Engineer: The target is a DUF4362 domain-containing protein from Fictibacillus.

Target sequence: MKLFGFVLLAGAIFFSGCENLGAIRVEDKNGEFKNPMGFNSFFKDVQDQTESKLTFIKYGIEGQRSVEKITYDGDSLKVHQTVDKKFVEEYKCDGIEKQNKQDEFIFVLTDCKDSLKNIELVTVPIEKMKY

Starting minibinder: QISLQRLIRIIYMYVFEYGPRADPDELKEELKEYKLSEKQKEAIRIFVPFARNPKQREALLSLIQ

Predicted structure:
């Protein structure tokens, strides 16, 4: 009887994990960030090997939207970019780094495909990051 | 001669990573030896409004003429 309860709990945990991983939303409007702490939260999730999703939005001069959806599945990062809902590219990376450089944090996607080894995702002024 | 994927990476870096500091003459020099396909020109066209410096936008537009 106790074995059946244990097996059911394991299955429930697996499904509940997926439901708790809502996408972190961050925006960059010419250096004016909305929710810049989201980059640090996503970085921490990846370092903890916790599944996580980041939606990073940038804007063109006439209101065009570039959307980068970055999904960490516990093993690797998948990056999917659209502009005004049209597909631009998709690629995978092994990880993410957070680098200090004077008064800025630089978040870098590491070991990415197609000879792009590392991709600088964003540079955020440290004063905008409360940690 | 240049893949679409590599072209997108170059344009992405020019527009988003280098940003307003990006040198439009260096972009033209880097790409001058390639004959771009219509699909490659369309990919550049998508990025034009994200280049916030007018001279950077002009350089991108010159590549797709």
């Amino acid at each position: 009887m106790k074995l059946f309860g244990f097996v059911l709990l394991a299955g429930a945990i697996f499904f509940s994990g997926c439901e708790n991983l809502g996408a972190i939303r961050v925006e960059d409007k010419n250096g004016e960030f909305k929710n810049p702490m989201g980059f640090n939260s996503f970085f921490k999730d990846v370092q903890d090997q916790t599944e996580s999703k980041l939606t990073f939005i940038k804007y063109g001069i006439e209101g065009q939207r570039s959307v980068e959806k970055i999904t960490y599945d516990g093993d690797s990062l998948k990056v999917h970019q659209t502009v005004d809902k049209k597909f631009v590219e998709e690629y995978k990376c092994d990880g993410i780094e957070k680098q200090n450089k004077q008064d800025e944090f630089i978040f870098v996607l590491t070991d990415c495909k197609d000879s792009l080894k590392n991709i600088e995702l964003v540079t955020v002024p440290i004063e905008k990051m409360k940690y | 001669q240049i893949s679409l994927q590599r072209l997108i990476r170059i344009i992405y870096m020019y527009v988003f990573e280098y940003g307003p500091r990006a040198d439009p003459d260096e972009l033209k020099e880097e790409l001058k030896e390639y004959k771009l396909s219509e699909k490659q020109k369309e990919a550049i066209r998508i990025f034009v409004p994200f280049a916030r410096n007018p001279k950077q936008r002009e350089a991108l537009l010159s590549l797709i003429q």

Analyst: All structures and binding effects here are computed rather than measured, and may be mistaken.

Engineer: How does binding shift, if at all, with the binder's Arg52 to Tyr?

Analyst: It is predicted to shift sharply downward. Arg52, in a binder loop, hydrogen-bonds to and rests against the target's Asn30. With Tyr, no reliable bound arrangement emerges. A rigid, neutral ring may be a poor substitute for a flexible, positive side chain.

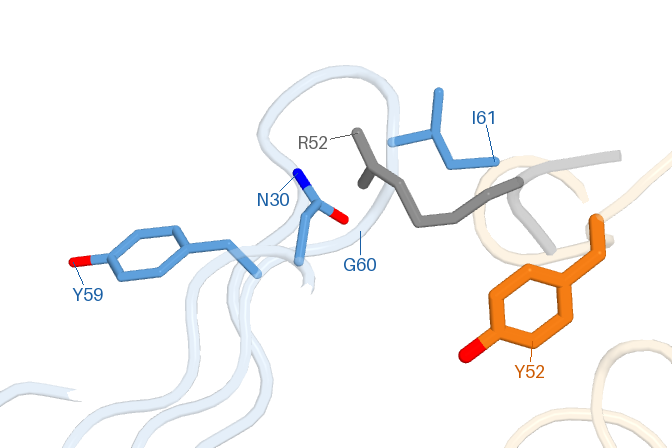
Arg52 to Tyr near target Asn30 and Ile61, with the old side chain gray, the new one orange and target residues blue. Only one of the repeated predictions is pictured each time, with dashes for its possible hydrogen bonds; the text goes by what most predictions agree on, which may be fewer bonds.

Engineer: Does Arg9 to Lys with Arg52 to Gly enhance binding?

Analyst: No, predicted binding falls steeply, with no dependable placement. Arg9, on the binder's first helix, forms a salt bridge with target Glu89 and touches Leu116. Lys keeps that charge, while Gly removes the side chain that reaches target Asn30. Either change could be responsible.

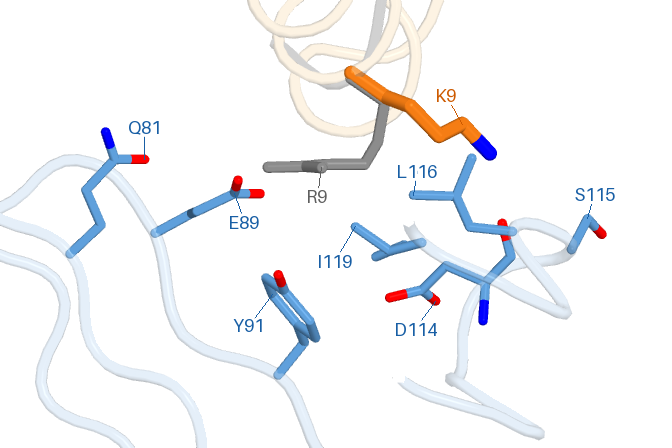
Arg9 to Lys, overlaid on the earlier pose, near target Glu89 and Leu116.

Engineer: Would Phe47 to Glu with Arg52 to Glu strengthen the grip?

Analyst: No, the modelled grip is far weaker and the binder's position uncertain. Phe47, on its third helix, lies against target Val88. One Glu brings charge to that greasy contact and the other reverses the charge beside target Asn30, so both plausibly hurt.

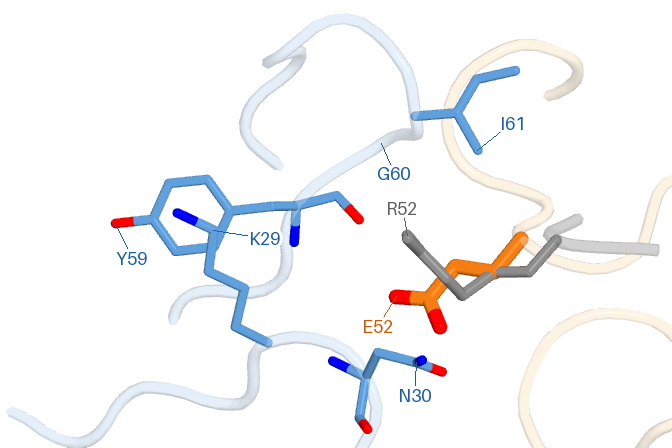
Arg52 to Glu, overlaid on the earlier pose, near target Lys29 and Asn30.

Engineer: Which way does binding move with Arg9 to Leu and Phe47 to Leu?

Analyst: Far downward in the prediction, without a trustworthy complex. Leu9 cannot form the salt bridge to target Glu89, and Leu47 stays hydrophobic but offers target Val88 a different shape. Their effects can't be separated.

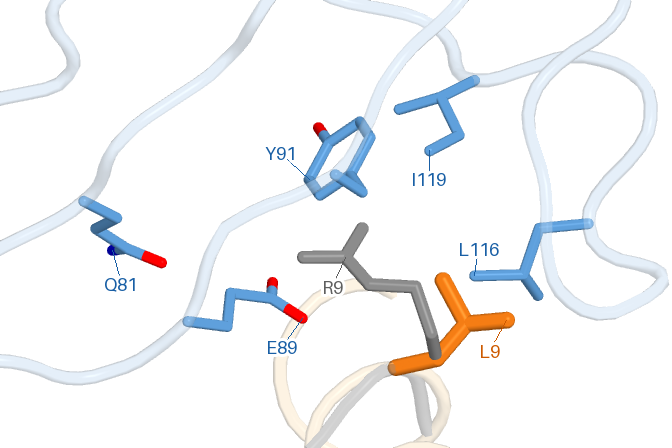
Arg9 to Leu, overlaid on the earlier pose, near target Glu89 and Leu116.

Engineer: Is binding enhanced by Ala51 to Pro?

Analyst: No, it is expected to drop greatly, and the binder finds no clear seat. Ala51 has no lasting target contact, so contacts don't explain this. Proline restricts the backbone and might distort the binder's loop between Phe50 and Arg52, which both touch the target.

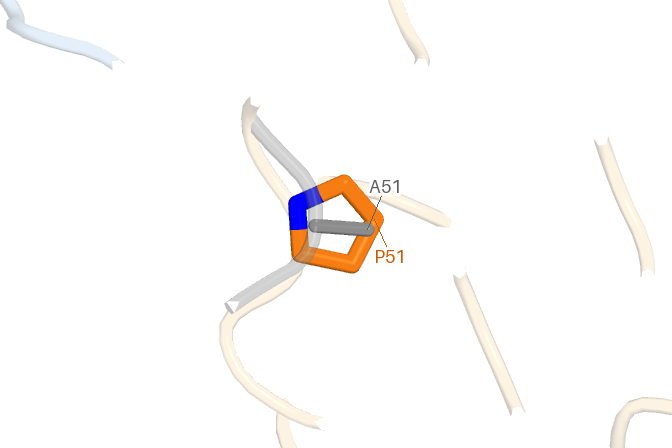
Ala51 to Pro, with no target residue close enough to be drawn.

Engineer: Would Ile46 to Leu with Arg57 to Tyr tighten the hold?

Analyst: No, the computed hold is much weaker, with no convincing pose. In the parent sequence, Ile46 on the third helix meets target Val83, and Arg57 on the fourth lies against target Ile61. Different branching or a stiff ring could spoil those fits.

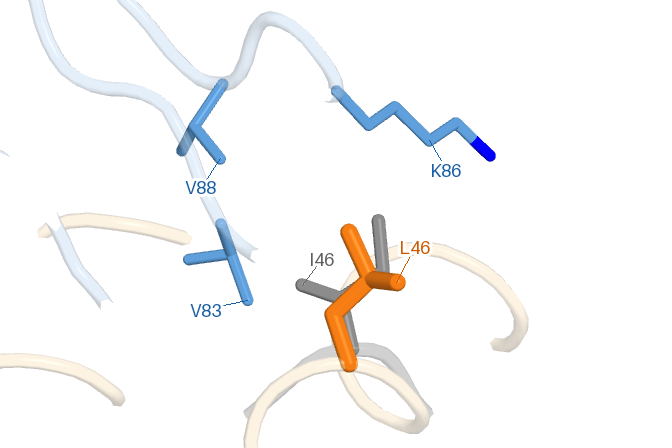
Ile46 to Leu near target Val83, Lys86 and Val88.

Engineer: Does binding shift with Tyr12 to Val and Glu17 to Gln?

Analyst: It is predicted to stay about level, so the parent sequence stands. On the first helix, Tyr12 hydrogen-bonds to target Lys58 and Glu68, whereas Val only grazes target Gln81 and Glu89. Gln17 removes a like-charge pairing with target Glu120 and hydrogen-bonds to its backbone, and binder Phe47 picks up target Val83. Losses and gains may cancel.

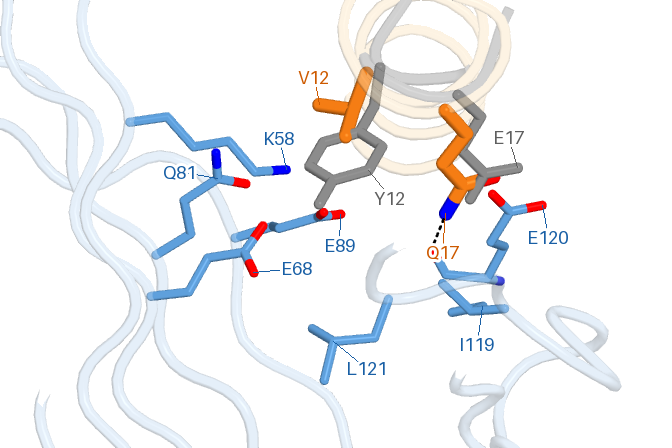
Tyr12 to Val and Glu17 to Gln near target Lys58, Glu68, Gln81 and Glu120.

Engineer: Does Tyr12 to Asn with Tyr14 to Phe enhance binding?

Analyst: Yes, it enhances predicted binding, and this mutant becomes the parent sequence. Asn12 trades the hydrogen bonds with target Lys58 and Glu68 for ones with Gln81 and Glu89, and binder Phe16 gains contact with target Ser66. A short amide, both donor and acceptor, seems suited to this polar patch. Position 14, on the same helix, has no steady contact before or after, but may still contribute.

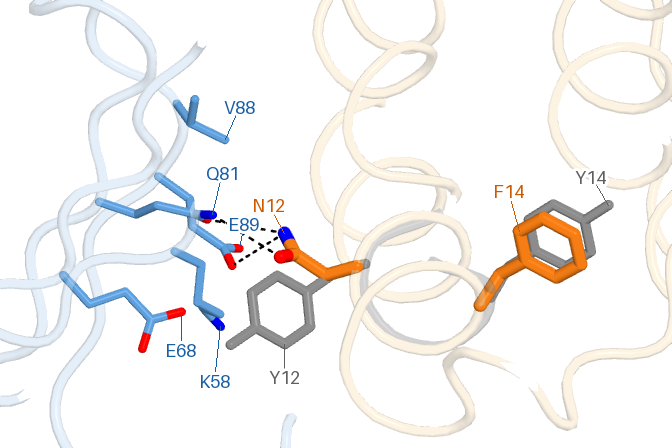
Tyr12 to Asn and Tyr14 to Phe, with target Lys58, Glu68, Gln81 and Glu89.

Engineer: Would Gln5 to Asn strengthen the grip?

Analyst: No, it weakens the modelled grip. Gln5, early in the first helix, just brushes target Asp114, and the shorter Asn makes no steady contact. Binder Arg52 also loses its hydrogen bond to target Asn30, perhaps through a subtle change in seating.

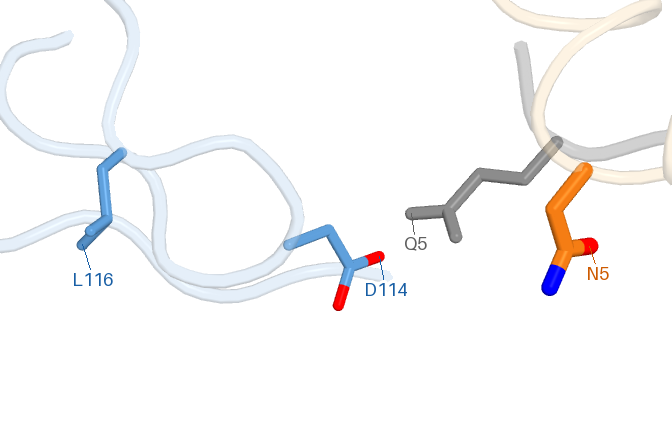
Gln5 to Asn near target Asp114 and Leu116.

Engineer: How does binding respond to Pro49 to Ala with Arg57 to Met?

Analyst: The prediction shifts far downward and leaves the pose unresolved. Pro49, on the third helix, makes a backbone hydrogen bond with target Ile61 and touches Gln64. Ala could keep that bond, but may not hold the backbone in the same shape. Met also alters the binder's other contact with Ile61, so the cause is unclear.

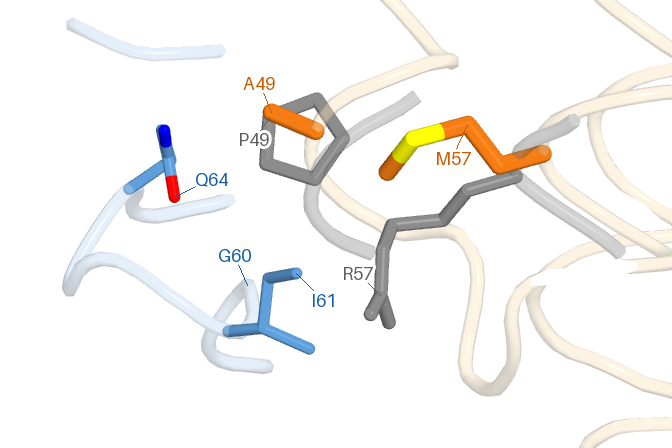
Pro49 to Ala and Arg57 to Met near target Gly60, Ile61 and Gln64.

Engineer: Is binding enhanced by Tyr18 to Lys with Arg52 to Lys?

Analyst: Yes, computed binding improves, and both changes enter the parent sequence. The contacts don't show why: position 18 on the first helix has no steady partner either way, and Lys52 only skims target Asn30, where Arg made a hydrogen bond. Unlike Tyr, Gly or Glu, Lys does keep position 52 long and positive, which may be why it is tolerated.

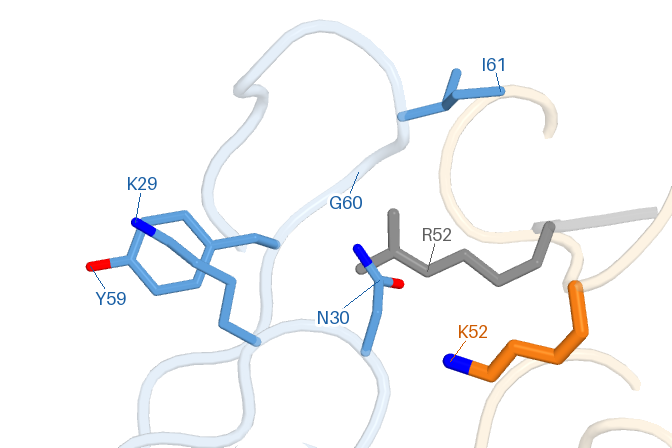
Arg52 to Lys near target Asn30, Tyr59 and Ile61.

Engineer: Would Ile8 to Val with Phe50 to Tyr give a firmer hold?

Analyst: No, the expected hold is far weaker, with no credible docking. Ile8, on the first helix, covers target Val88 and Glu89, and Val has less reach. Phe50, on the third, nestles among target Tyr59, Gly60, Gln64, Arg65, Ser66 and Val83, where an added hydroxyl may not fit.

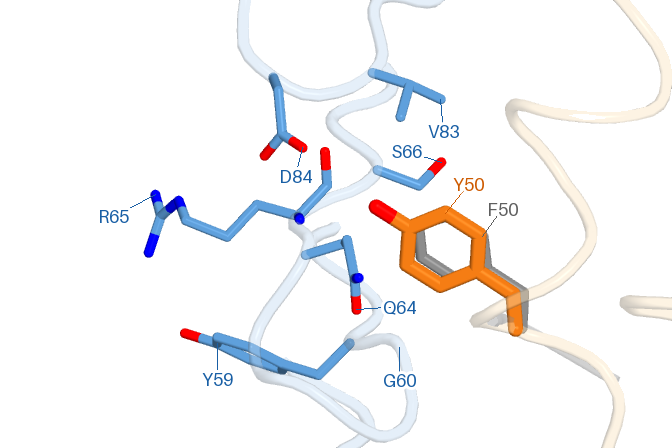
Phe50 to Tyr, overlaid on the earlier pose, near target Gly60, Gln64, Ser66 and Val83.

Engineer: What shift comes with Glu17 to Arg and Phe50 to Leu?

Analyst: A large downward one is predicted, and no pose is reliable. Arg17 might seem to complement its neighbour, target Glu120, but Leu50 gives up the flat ring lying by target Gly60. That loss may dominate, though the pair can't prove it.

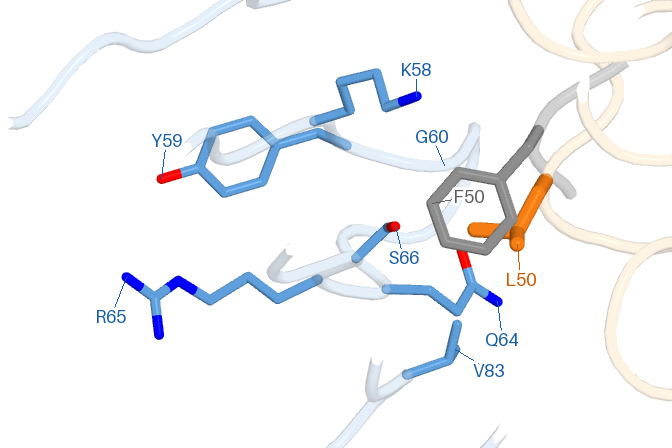
Phe50 to Leu near target Tyr59, Gly60, Ser66 and Val83.

Engineer: Does Ile8 to Leu with Phe47 to Gln enhance binding?

Analyst: No, modelled binding is greatly reduced and the placement doubtful. Both original residues press on target Val88. Leu reshapes one contact and Gln makes the other polar, which plausibly disrupts this hydrophobic cluster.

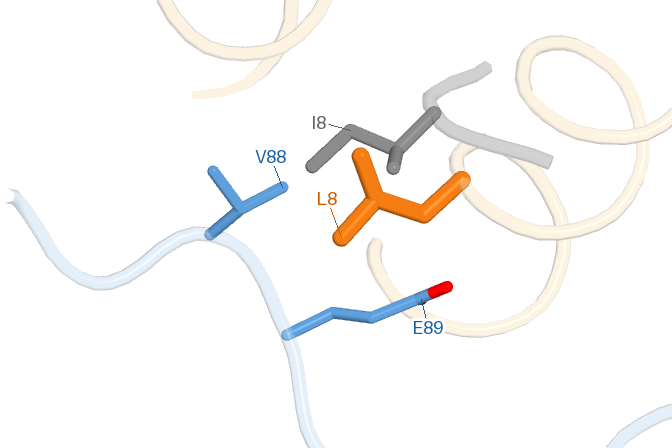
Ile8 to Leu near target Val88 and Glu89.

Engineer: Would Phe16 to Leu with Phe47 to Trp strengthen the grip?

Analyst: No, the predicted grip weakens greatly, and the binder moves. Phe16, on the first helix, sits against target Lys58 and Ser66, while Leu16 ends up by Gly60, Ile61, Gln64 and Val83. Trp47 touches target Val83 as well as Val88. Despite new contacts, binder Arg9 leaves target Leu116, Asn12 loses its bond to target Glu89, and Glu17 leaves target Glu120. The smaller Leu or the bulkier Trp could drive the move.

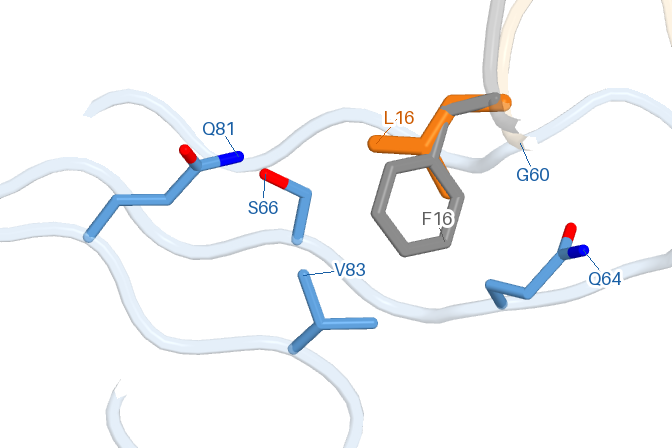
Phe16 to Leu, with the old binder overlaid on the new pose, near target Gly60, Gln64 and Val83.

Engineer: How does binding shift with Phe47 to Ile?

Analyst: It shifts upward in the prediction, and Ile47 joins the parent sequence. Ile still rests on target Val88. Binder Arg9 gains packing against target Glu89 and Glu17 against target Ile119, while Phe16 loses target Ser66. A compact, branched hydrophobe may let the first helix settle better. Leu here came with the loss of Arg9, so it isn't a clean comparison.

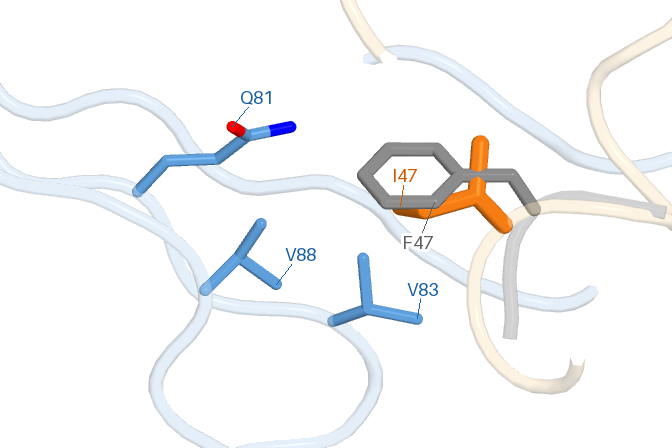
Phe47 to Ile near target Gln81, Val83 and Val88.

Engineer: Is binding enhanced by Glu17 to His with Phe50 to Val?

Analyst: No, computed binding drops sharply, with no settled pose. His replaces a side chain lying along target Ile119 and Glu120, and Val is probably too small to span the Phe50 site between target Gly60 and Val83.

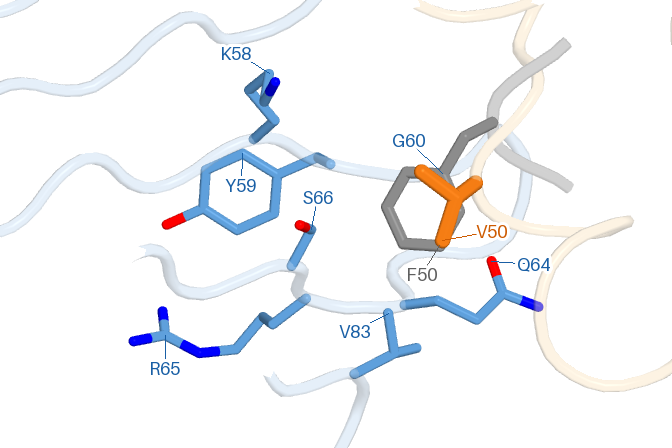
Phe50 to Val, overlaid on the earlier pose, near target Gly60, Ser66 and Val83.

Engineer: Would Ile8 to Asp with Phe50 to Ile tighten the hold?

Analyst: No, the expected hold is much weaker and the complex ill-defined. Asp8 would put a negative charge against target Val88 and Glu89, and Ile50 is hydrophobic but lacks the ring's flat face. Either could be costly.

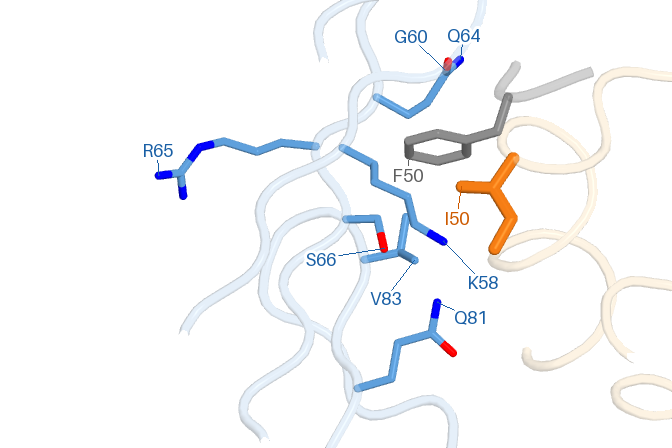
Phe50 to Ile near target Gly60, Gln64, Ser66 and Val83.

Engineer: Which design comes out best overall?

Analyst: The one carrying Tyr12 to Asn, Tyr14 to Phe, Tyr18 to Lys, Phe47 to Ile and Arg52 to Lys. It is predicted to bind far better than the start, with a confidently modelled interface.

Its sequence: QISLQRLIRIINMFVFEKGPRADPDELKEELKEYKLSEKQKEAIRIIVPFAKNPKQREALLSLIQ

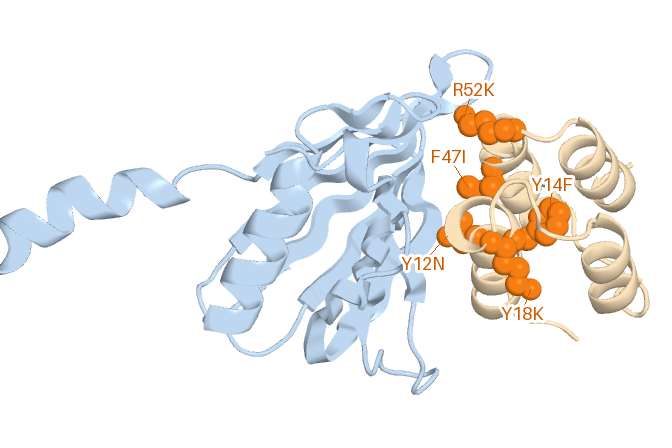
The final complex, with the target pale blue, the binder pale orange and side chains that differ from the start as orange spheres.

Engineer: What does this target want from a binder?

Analyst: The predictions favor hydrophobic side chains on its strands: binder Phe50 in the site around target Gly60, Ser66 and Val83, Ile8 and Ile47 on target Val88, Ile46 on target Val83 and Lys86, and Phe16 on target Lys58.

Around these, they favor polar partners: binder Arg9 for a salt bridge to target Glu89, a small amide at 12 for target Gln81 and Glu89, and a long, positive residue at 52, where the final Lys hydrogen-bonds to target Asn30 and the Tyr59 backbone. Binder Pro49 and Arg57 hold target Ile61, and Glu17 lies along target Ile119 and Glu120.

They disfavor Pro at binder position 51, Tyr at 52 and shortening Gln5 to Asn. Replacing Phe50 or Ile8, removing Arg9, or putting polar or bulkier residues at 47 also looks risky, though those changes appear only in pairs.